Student: The target is a GAF domain-containing protein from Streptomyces. Its site is a mostly helical surface, rich in arginine, beside an acidic loop. The binder is an antibody Fv, numbered sequentially along each chain.

Target: MRLLGRSGDGAAAEDFGFLGLLLAGDRDIAGFVERTIGQVVAYDERRGTDLLRTLDAYFTCGMSPARTKDELHVHVNTVAQRLERVGRLLGEDWQSPARALEIQLALRLHRLSAPPRH

Starting design: VH: QVQLKQSGAELVRPGASVKLSCKASGYTFNTYSINWLKKRPGQGLEWIARINLNLGVIYYNENFKDKATLTAEKSSSNVYMQLSSLTSEDSAVYFCARLQSLRGGGNSGALAVWGTGTTVTVSS VL: DIVMTQSQKFMSTSGGDRVSITCKTSQNVEDELAWFQQKPGQSPKLLIYSASNRYTGVSDRFTGSGSGTEFIFTISYAQSEDLADYFCHQREGVVSTFGAGTKLELK

Here is the predicted structure of the unmutated complex.
């Protein structure tokens, strides 16, 4: 692979996020989704929370907590607390441009693989 | 290199206020929360507050809500904590510390980066 | 607030022995528990995060285990440089809390 150049020991496909997904021969979509948002999905399942839904609404609402609370019909403090938990699970740099793009892609891929609403 | 540089020791009188600083370097300043903690001899660490610059929120320990006020100055990469109405109970070493995500895709981080501490002595 | 209990305020070692420190939490913190070492006049140093993971550069003599409400920190072969205060820290709650600490002393 030459797009990003070869680098030292840290140049594995996983180190490049979604670029690794695009550049890997087998296109491990499920692995990418799991590595990117799997901790949020698992947390929601364990605790009965709505972190994933809140995260998705946040990006849809232009990364605005105020618009997100209106979309979700909760208090803005609830949105802020949920998003802080997301940062603890995904890394506090989750809103950086590169990470935000990866997460949004993973959310879209996750939605496509989920069964229709019961 | 990620560093948190704290201001020097303070000797202050009861009833005064003091403003402590924590200068961050080696990373994009608003990416990580900064926590403030208090350590008195013979006592455990107490968490005072956390400022999440990315979300624009500050979380206070209820016990410190009327004592401590956090602010930040992005242009200088500084976080400040003002302690008001000082008493002898406020004499302590105060640390700033930053969380760091320590596993890719993990569900945890920890306070991996600490400032050197600022000693505040309140004396009459 | 989540109360963190370290039942032993002091532990003694004669060197080369195994030392274990317990931290109990008043609520389930899953694996969001860390262990710190602090020597006099120094900042705390992170040793263990997520209950059982060693931080970069930490000796494999230090291990952590447990989940939920009971956690154990172990020094498998105590050395003189390990004489320090050790404390647990949880960040599951909005309010971060710490154990009162266990001081490891020379017997």
């Amino acid at each position: 692979m030459r797009l990003l150049g070869r680098s030292g020991d840290g140049a594995a496909a996983e180190d490049f996020g979604f670029l690794g997904l695009l550049l890997a021969g087998d296109r491990d979509i499920a692995g990418f989704v799991e590595r990117t948002i799997g901790q949020v999905v698992a947390y929601d399942e364990r605790r009965g929370t709505d972190l994933l839904r809140t995260l998705d609404a946040y990006f849809t609402c232009g990364m605005s907590p105020a618009r997100t609370k209106d979309e979700l019909h909760v208090h803005v403090n609830t949105v802020a607390q949920r998003l802080e938990r997301v940062g603890r699970l995904l890394g506090e740099d989750w809103q950086s441009p590169a990470r935000a793009l990866e997460i949004q892609l993973a959310l879209r891929l996750h939605r496509l693989s989920a069964p229709p609403r019961h | 290199q990620v560093q948190l540089k704290q201001s020097g020791a303070e000797l202050v009188r009861p009833g005064a206020s003091v403003k402590l600083s924590c200068k961050a370097s080696g990373y994009t300043f608003n990416t990580y929360s900064i926590n403030w903690l208090k350590k008195r001899p013979g006592q455990g660490l107490e968490w005072i507050a956390r400022i999440n610059l990315n979300l624009g929120v500050i979380y206070y320990n209820e016990n410190f809500k009327d004592k401590a006020t956090l602010t930040a100055e992005k242009s200088s990469s500084n976080v400040y904590m003002q302690l008001s109405s000082l008493t002898s109970e406020d004499s302590a070493v105060y640390f700033c510390a930053r969380l760091q995500s320590l596993r890719g895709g993990g569900n945890s981080g920890a306070l991996a980066v600490w400032g050197t501490g600022t000693t505040v002595t309140v004396s009459s | 607030d989540i109360v963190m209990t370290q039942s032993q305020k002091f532990m003694s070692t004669s060197g080369g022995d195994r030392v274990s420190i317990t931290c109990k939490t008043s609520q389930n913190v899953e694996d969001e528990l860390a262990w710190f070492q602090q020597k006099p006049g120094q900042s705390p140093k992170l040793l263990i995060y997520s209950a059982s993971n060693r931080y970069t550069g930490v000796s494999d003599r230090f291990t952590g285990s447990g989940s939920g409400t009971e956690f154990i920190f172990t020094i498998s072969y105590a050395q003189s440089e390990d004489l320090a205060d050790y404390f647990c820290h949880q960040r599951e709650g909005v309010v971060s809390t710490f154990g009162a600490g266990t001081k490891l002393e020379l017997k």

Tutor: Every structure and binding effect we discuss is computed, not measured.

Student: Heavy Y59 rests against target E84, light R91 and G93 hydrogen-bond to target R88, and light E92 bonds to target Y43, R47 and R85. What comes of heavy Y59→F with light R91→K, E92→P and G93→S?

Tutor: Predicted binding is about the same, so the starting design remains the current lead. Those light-chain bonds vanish, but heavy F59 spreads over target A80, Q81 and E84, perhaps compensating.

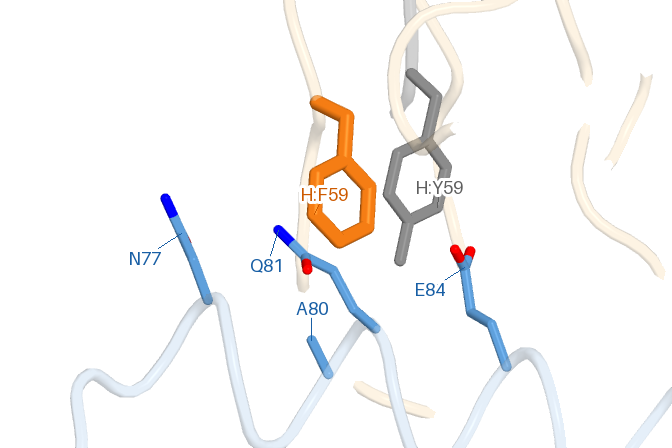
Heavy Y59→F near target N77, A80, Q81 and E84, with the old side chain gray, the new orange and target residues blue. Only one of the repeated predictions is pictured each time, with dashes for its possible hydrogen bonds; the description keeps to bonds found in a majority of the models.

Student: Heavy T31 touches target D93, and light E30 forms salt bridges with target R46 and R47. What about heavy T31→N and light E30→D?

Tutor: Predicted binding is stronger, making this the current lead. Both positions keep their partners. The gain may come from neighbors, as heavy Y32 now meets target D93 and light N28 hydrogen-bonds to target R47.

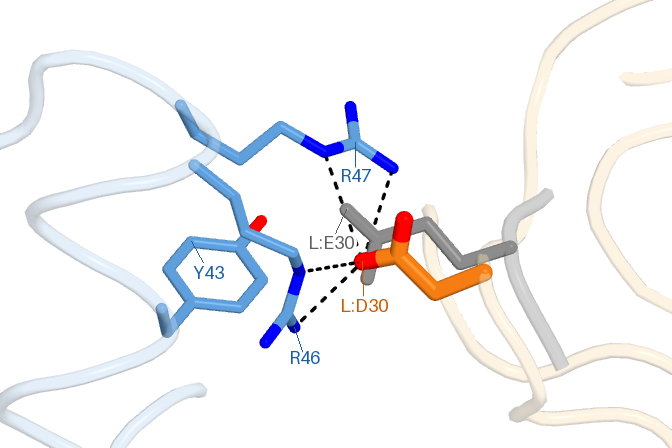
Light E30→D near target Y43, R46 and R47.

Student: And heavy N31→T, S33→A, N54→S and S108→G? In order, the old residues touch target D93, hydrogen-bond to E92, touch Q95, and graze R88 and L89.

Tutor: That variant has much weaker predicted binding. Heavy A33 loses both hydrogen bonds to target E92, a plausible cause, though four substitutions share the result.

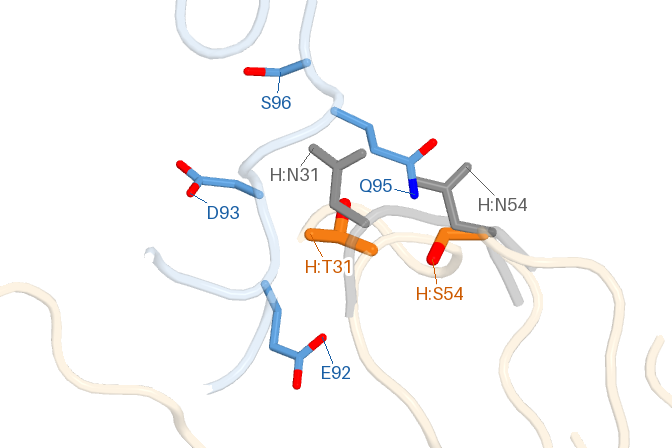
Heavy N31→T and N54→S near target E92, D93, Q95 and S96.

Student: Suppose heavy N31→T and N54→S come instead with heavy L99→V and light E92→F. Heavy L99 touches target E92, while light E92 pairs with target R47 and R85.

Tutor: Predicted binding strengthens, and all four enter the current lead. Light F92 lies against target R47 and R85, heavy S54 hydrogen-bonds to target Q95, and light R91 gains a salt bridge to target E92. An aromatic ring can lie along arginine side chains, which may repay the lost charge pairs.

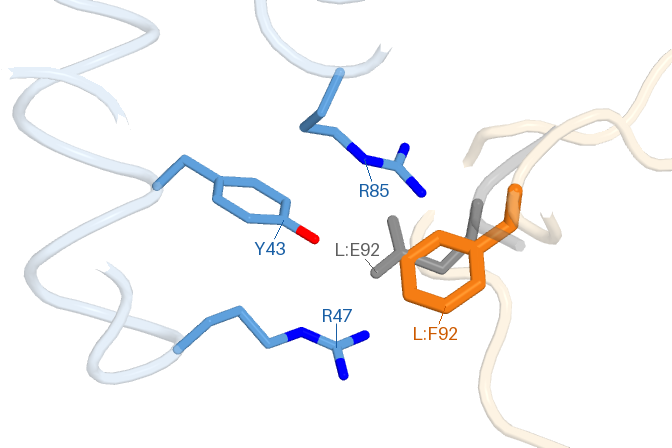
Light E92→F near target Y43, R47 and R85.

Student: Heavy R50 pairs with target E84, and light D30 with target R46 and R47. How do heavy R50→P and light D30→S fare?

Tutor: Predicted binding is far weaker, and the modelled complex is too uncertain to read. Removing charges from both chains probably hurts, and proline may also distort the backbone.

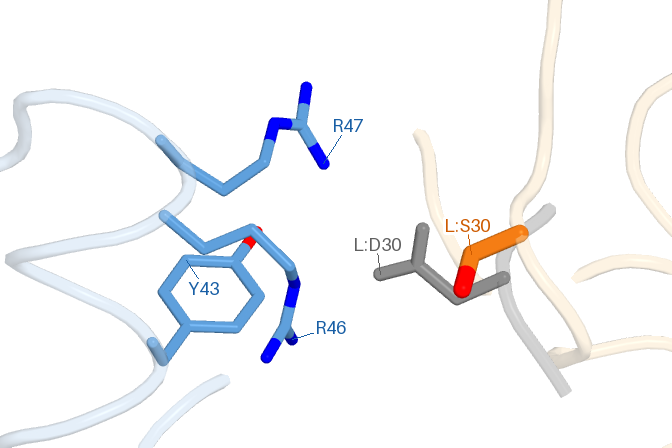
Light D30→S near target Y43, R46 and R47.

Student: What about heavy S33→T, S54→N and Y59→Q? The serines hydrogen-bond to target E92 and Q95, respectively, and the tyrosine covers target Q81 and E84.

Tutor: They weaken predicted binding. Heavy T33 adds a hydrogen bond to target E92, but the one to Q95 goes, and heavy Q59 only grazes target Q81. The losses seem to dominate.

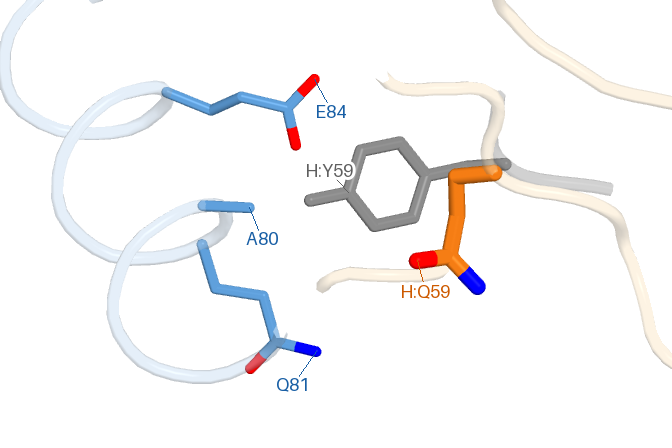
Heavy Y59→Q near target A80, Q81 and E84.

Student: Heavy T31 and Y32 both touch target D93, and the tyrosine also meets target E92. What do heavy T31→F and Y32→H do?

Tutor: Predicted binding hardly moves, so neither is kept. Heavy F31 extends to target Q95, S96 and P97, possibly offset by light R91 losing its salt bridge.

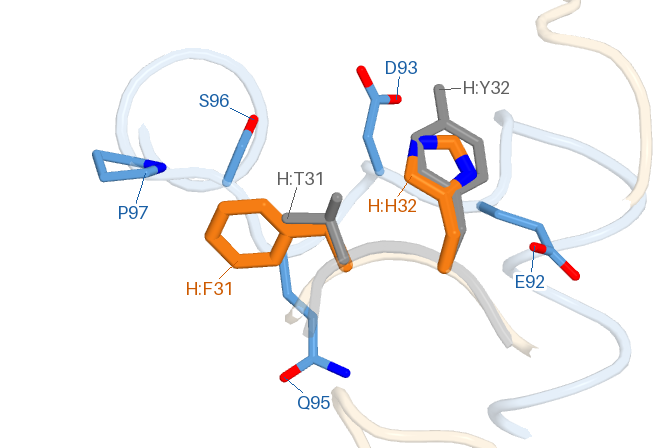
Heavy T31→F and Y32→H near target E92, D93, Q95, S96 and P97.

Student: And heavy G105→N with light N28→H, where the old residues skim target Q39 and R47, respectively?

Tutor: Predicted binding is similar, and the current lead stands. Neither new residue makes firm contact, suggesting peripheral positions, although light D30 loses its bridge to target R46.

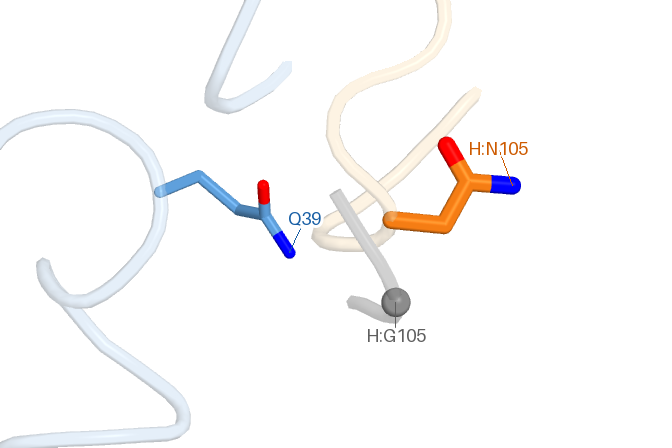
Heavy G105→N near target Q39.

Student: Heavy S54 bonds to target Q95, while heavy V57 and S108 brush target A80 and R88. What of heavy S54→Q, V57→M and S108→Y?

Tutor: Predicted binding stays level, and none carries forward. Heavy M57 and Y108 settle against target A80 and L89, perhaps only balancing the lost hydrogen bond and lost packing nearby.

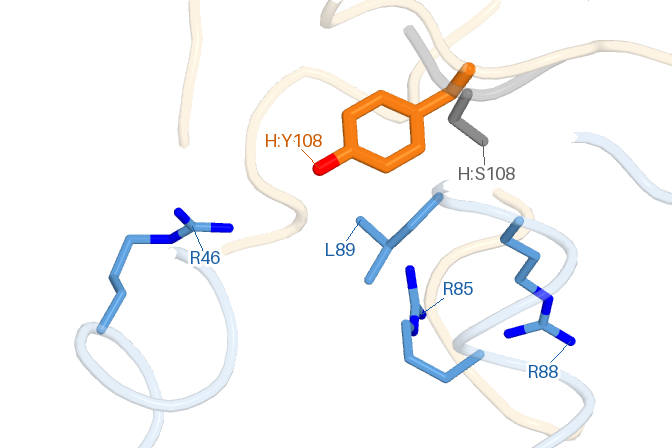
Heavy S108→Y near target R46, R85, R88 and L89.

Student: Heavy Y59 covers target Q81 and E84, light E32 pairs with target R85, and light Y55 has no lasting contact. How about heavy Y59→R with light E32→D and Y55→H?

Tutor: Stronger predicted binding makes this variant the current lead. Heavy R59 forms a salt bridge with target E84, and heavy S33 regains its second bond to target E92. These may outweigh the bridge lost by the shorter light D32, but no substitution is isolated.

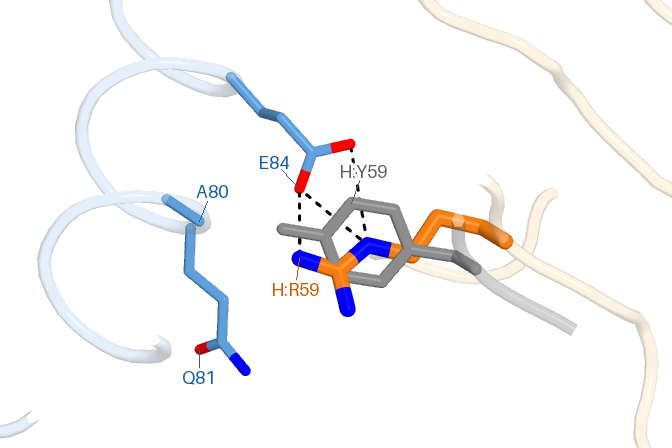
Heavy Y59→R near target A80, Q81 and E84.

Student: Light F92 lies against target Y43, R47 and R85, while heavy N107 and light G93 graze target R88. What follows from heavy N107→Y with light F92→M and G93→I?

Tutor: Predicted binding is weaker. Light M92 keeps a backbone hydrogen bond to target R85 but loses the ring's packing, a likely cost.

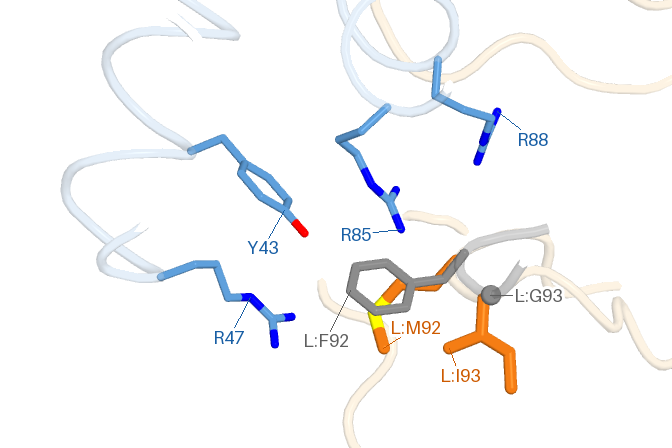
Light F92→M and G93→I near target Y43, R47, R85 and R88.

Student: And light F92→L and G93→R, with light N28→D and heavy L55→F? Light N28 bonds to target R47, and heavy L55 touches target L83 and E84.

Tutor: Here predicted binding is much weaker. Heavy F55 reaches target Y58, P65 and W94, but light L92 makes only faint contact, and light D28 and D30 lack the earlier bonds. Losing hold of the arginines probably matters more.

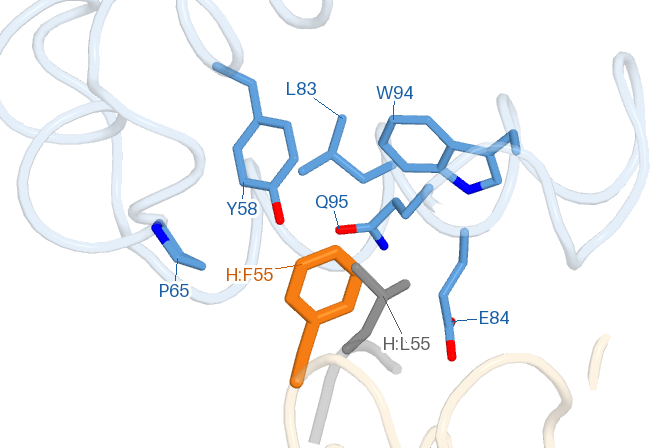
Heavy L55→F near target Y58, P65, L83 and W94.

Student: Heavy R50 and light R91 pair with target E84 and E92, respectively, while heavy N107 and light D32 brush target R88. What about heavy R50→G and N107→F with light D32→T and R91→N?

Tutor: Predicted binding weakens sharply. The binder shifts, with heavy F107 against target R85 and R88, and heavy S33 leaving target E92 for E84. The two arginines may have held the orientation.

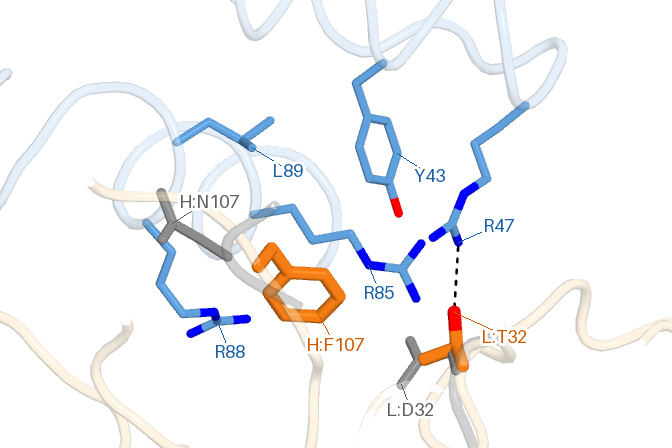
Heavy N107→F and light D32→T near target R47, R85 and R88, with the old binder laid onto the new pose.

Student: Heavy V99 touches target E92, light D30 pairs with target R46 and R47, and light F92 covers target Y43, R47 and R85. What if they revert, through heavy V99→L and light D30→E and F92→E?

Tutor: The result is far weaker predicted binding. Light E92 recovers salt bridges to target R47 and R85, which apparently cannot replace the ring's packing and light R91's lost bridge.

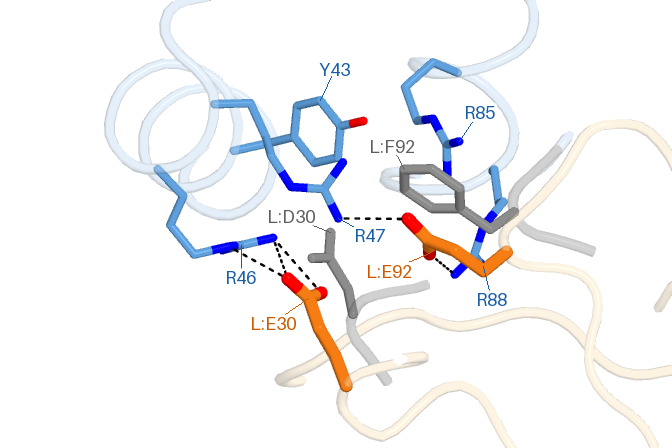
Light F92→E and D30→E near target Y43, R46, R47 and R85.

Student: And those same three plus heavy R59→Y, replacing a partner of target E84?

Tutor: Predicted binding is again far weaker than the current lead's. Heavy Y59 returns to target Q81 and E84, but the same light-chain losses persist, probably with the same cost.

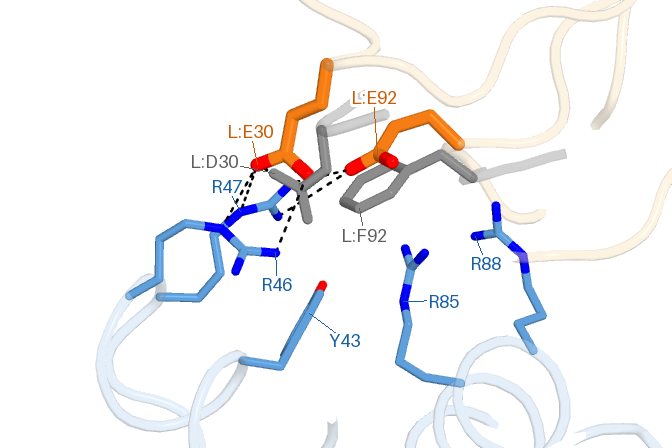
Light F92→E and D30→E near target Y43, R46, R47 and R85.

Student: What about only heavy R59→Y and light D30→E, at the bridges to target E84, R46 and R47?

Tutor: Predicted binding is essentially unchanged, so the current lead stays. Light E30 keeps both bridges, and heavy Y59 covers target Q81 and E84. This points to heavy V99→L, light F92→E or both as the cause of the previous two drops.

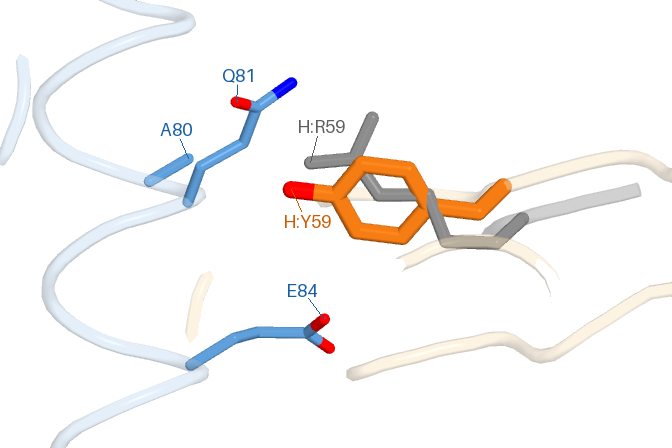
Heavy R59→Y near target A80, Q81 and E84.

Student: Heavy S33 and light R91 both bond to target E92. How do heavy S33→A and light R91→Q fare?

Tutor: They leave predicted binding much weaker. The binder shifts, heavy A33 keeps only a backbone bond, and light Q91 skims target R85 and R88. Target E92's carboxylate likely misses its hydroxyl and charged partners.

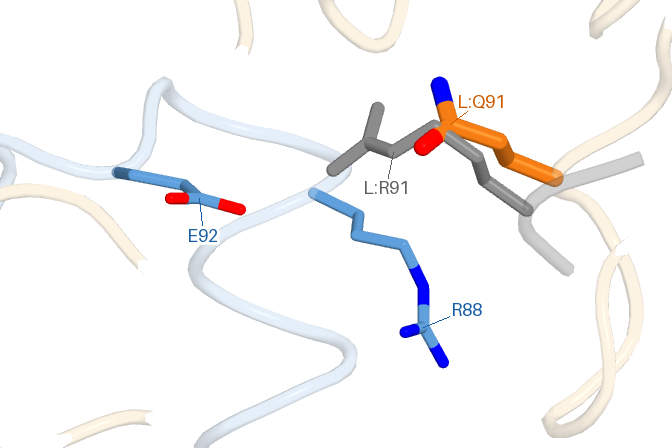
Light R91→Q near target R88 and E92.

Student: Which design is best overall?

Tutor: The current lead, with heavy N54→S, Y59→R and L99→V and light E30→D, E32→D, Y55→H and E92→F. Its predicted binding is far stronger than the starting design's, and its interface is modelled with confidence.

Final design: VH: QVQLKQSGAELVRPGASVKLSCKASGYTFNTYSINWLKKRPGQGLEWIARINLSLGVIRYNENFKDKATLTAEKSSSNVYMQLSSLTSEDSAVYFCARVQSLRGGGNSGALAVWGTGTTVTVSS VL: DIVMTQSQKFMSTSGGDRVSITCKTSQNVDDDLAWFQQKPGQSPKLLIYSASNRHTGVSDRFTGSGSGTEFIFTISYAQSEDLADYFCHQRFGVVSTFGAGTKLELK

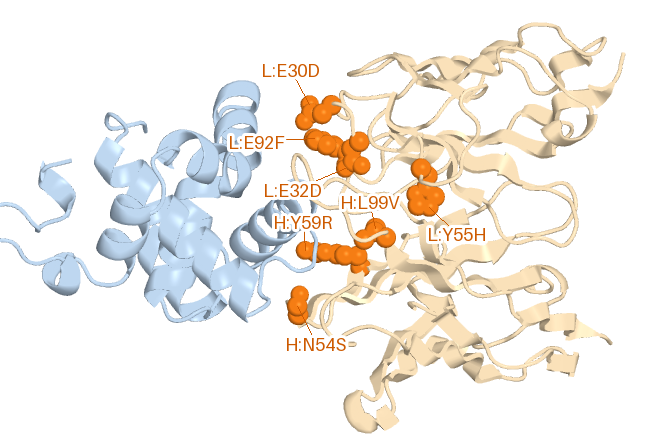
The final complex, with the target pale blue, the binder pale orange and side chains that differ from the start as orange spheres.

Student: So what does this target want from a binder?

Tutor: The predictions favor an aromatic ring at light 92, against target Y43, R47 and R85, together with a compact valine at heavy 99. They favor either acid at light 30 for target R46 and R47. Target E92 suits a small hydroxyl at heavy 33 and a positive charge at light 91, while target E84 suits arginine at heavy 50 and arginine or tyrosine at heavy 59.

They disfavor stripping those charges or that hydroxyl, or trading the ring for an acid or an aliphatic chain, and extra bulk at the edges brings no clear gain. Since every variant combines substitutions, each single-position preference remains an inference.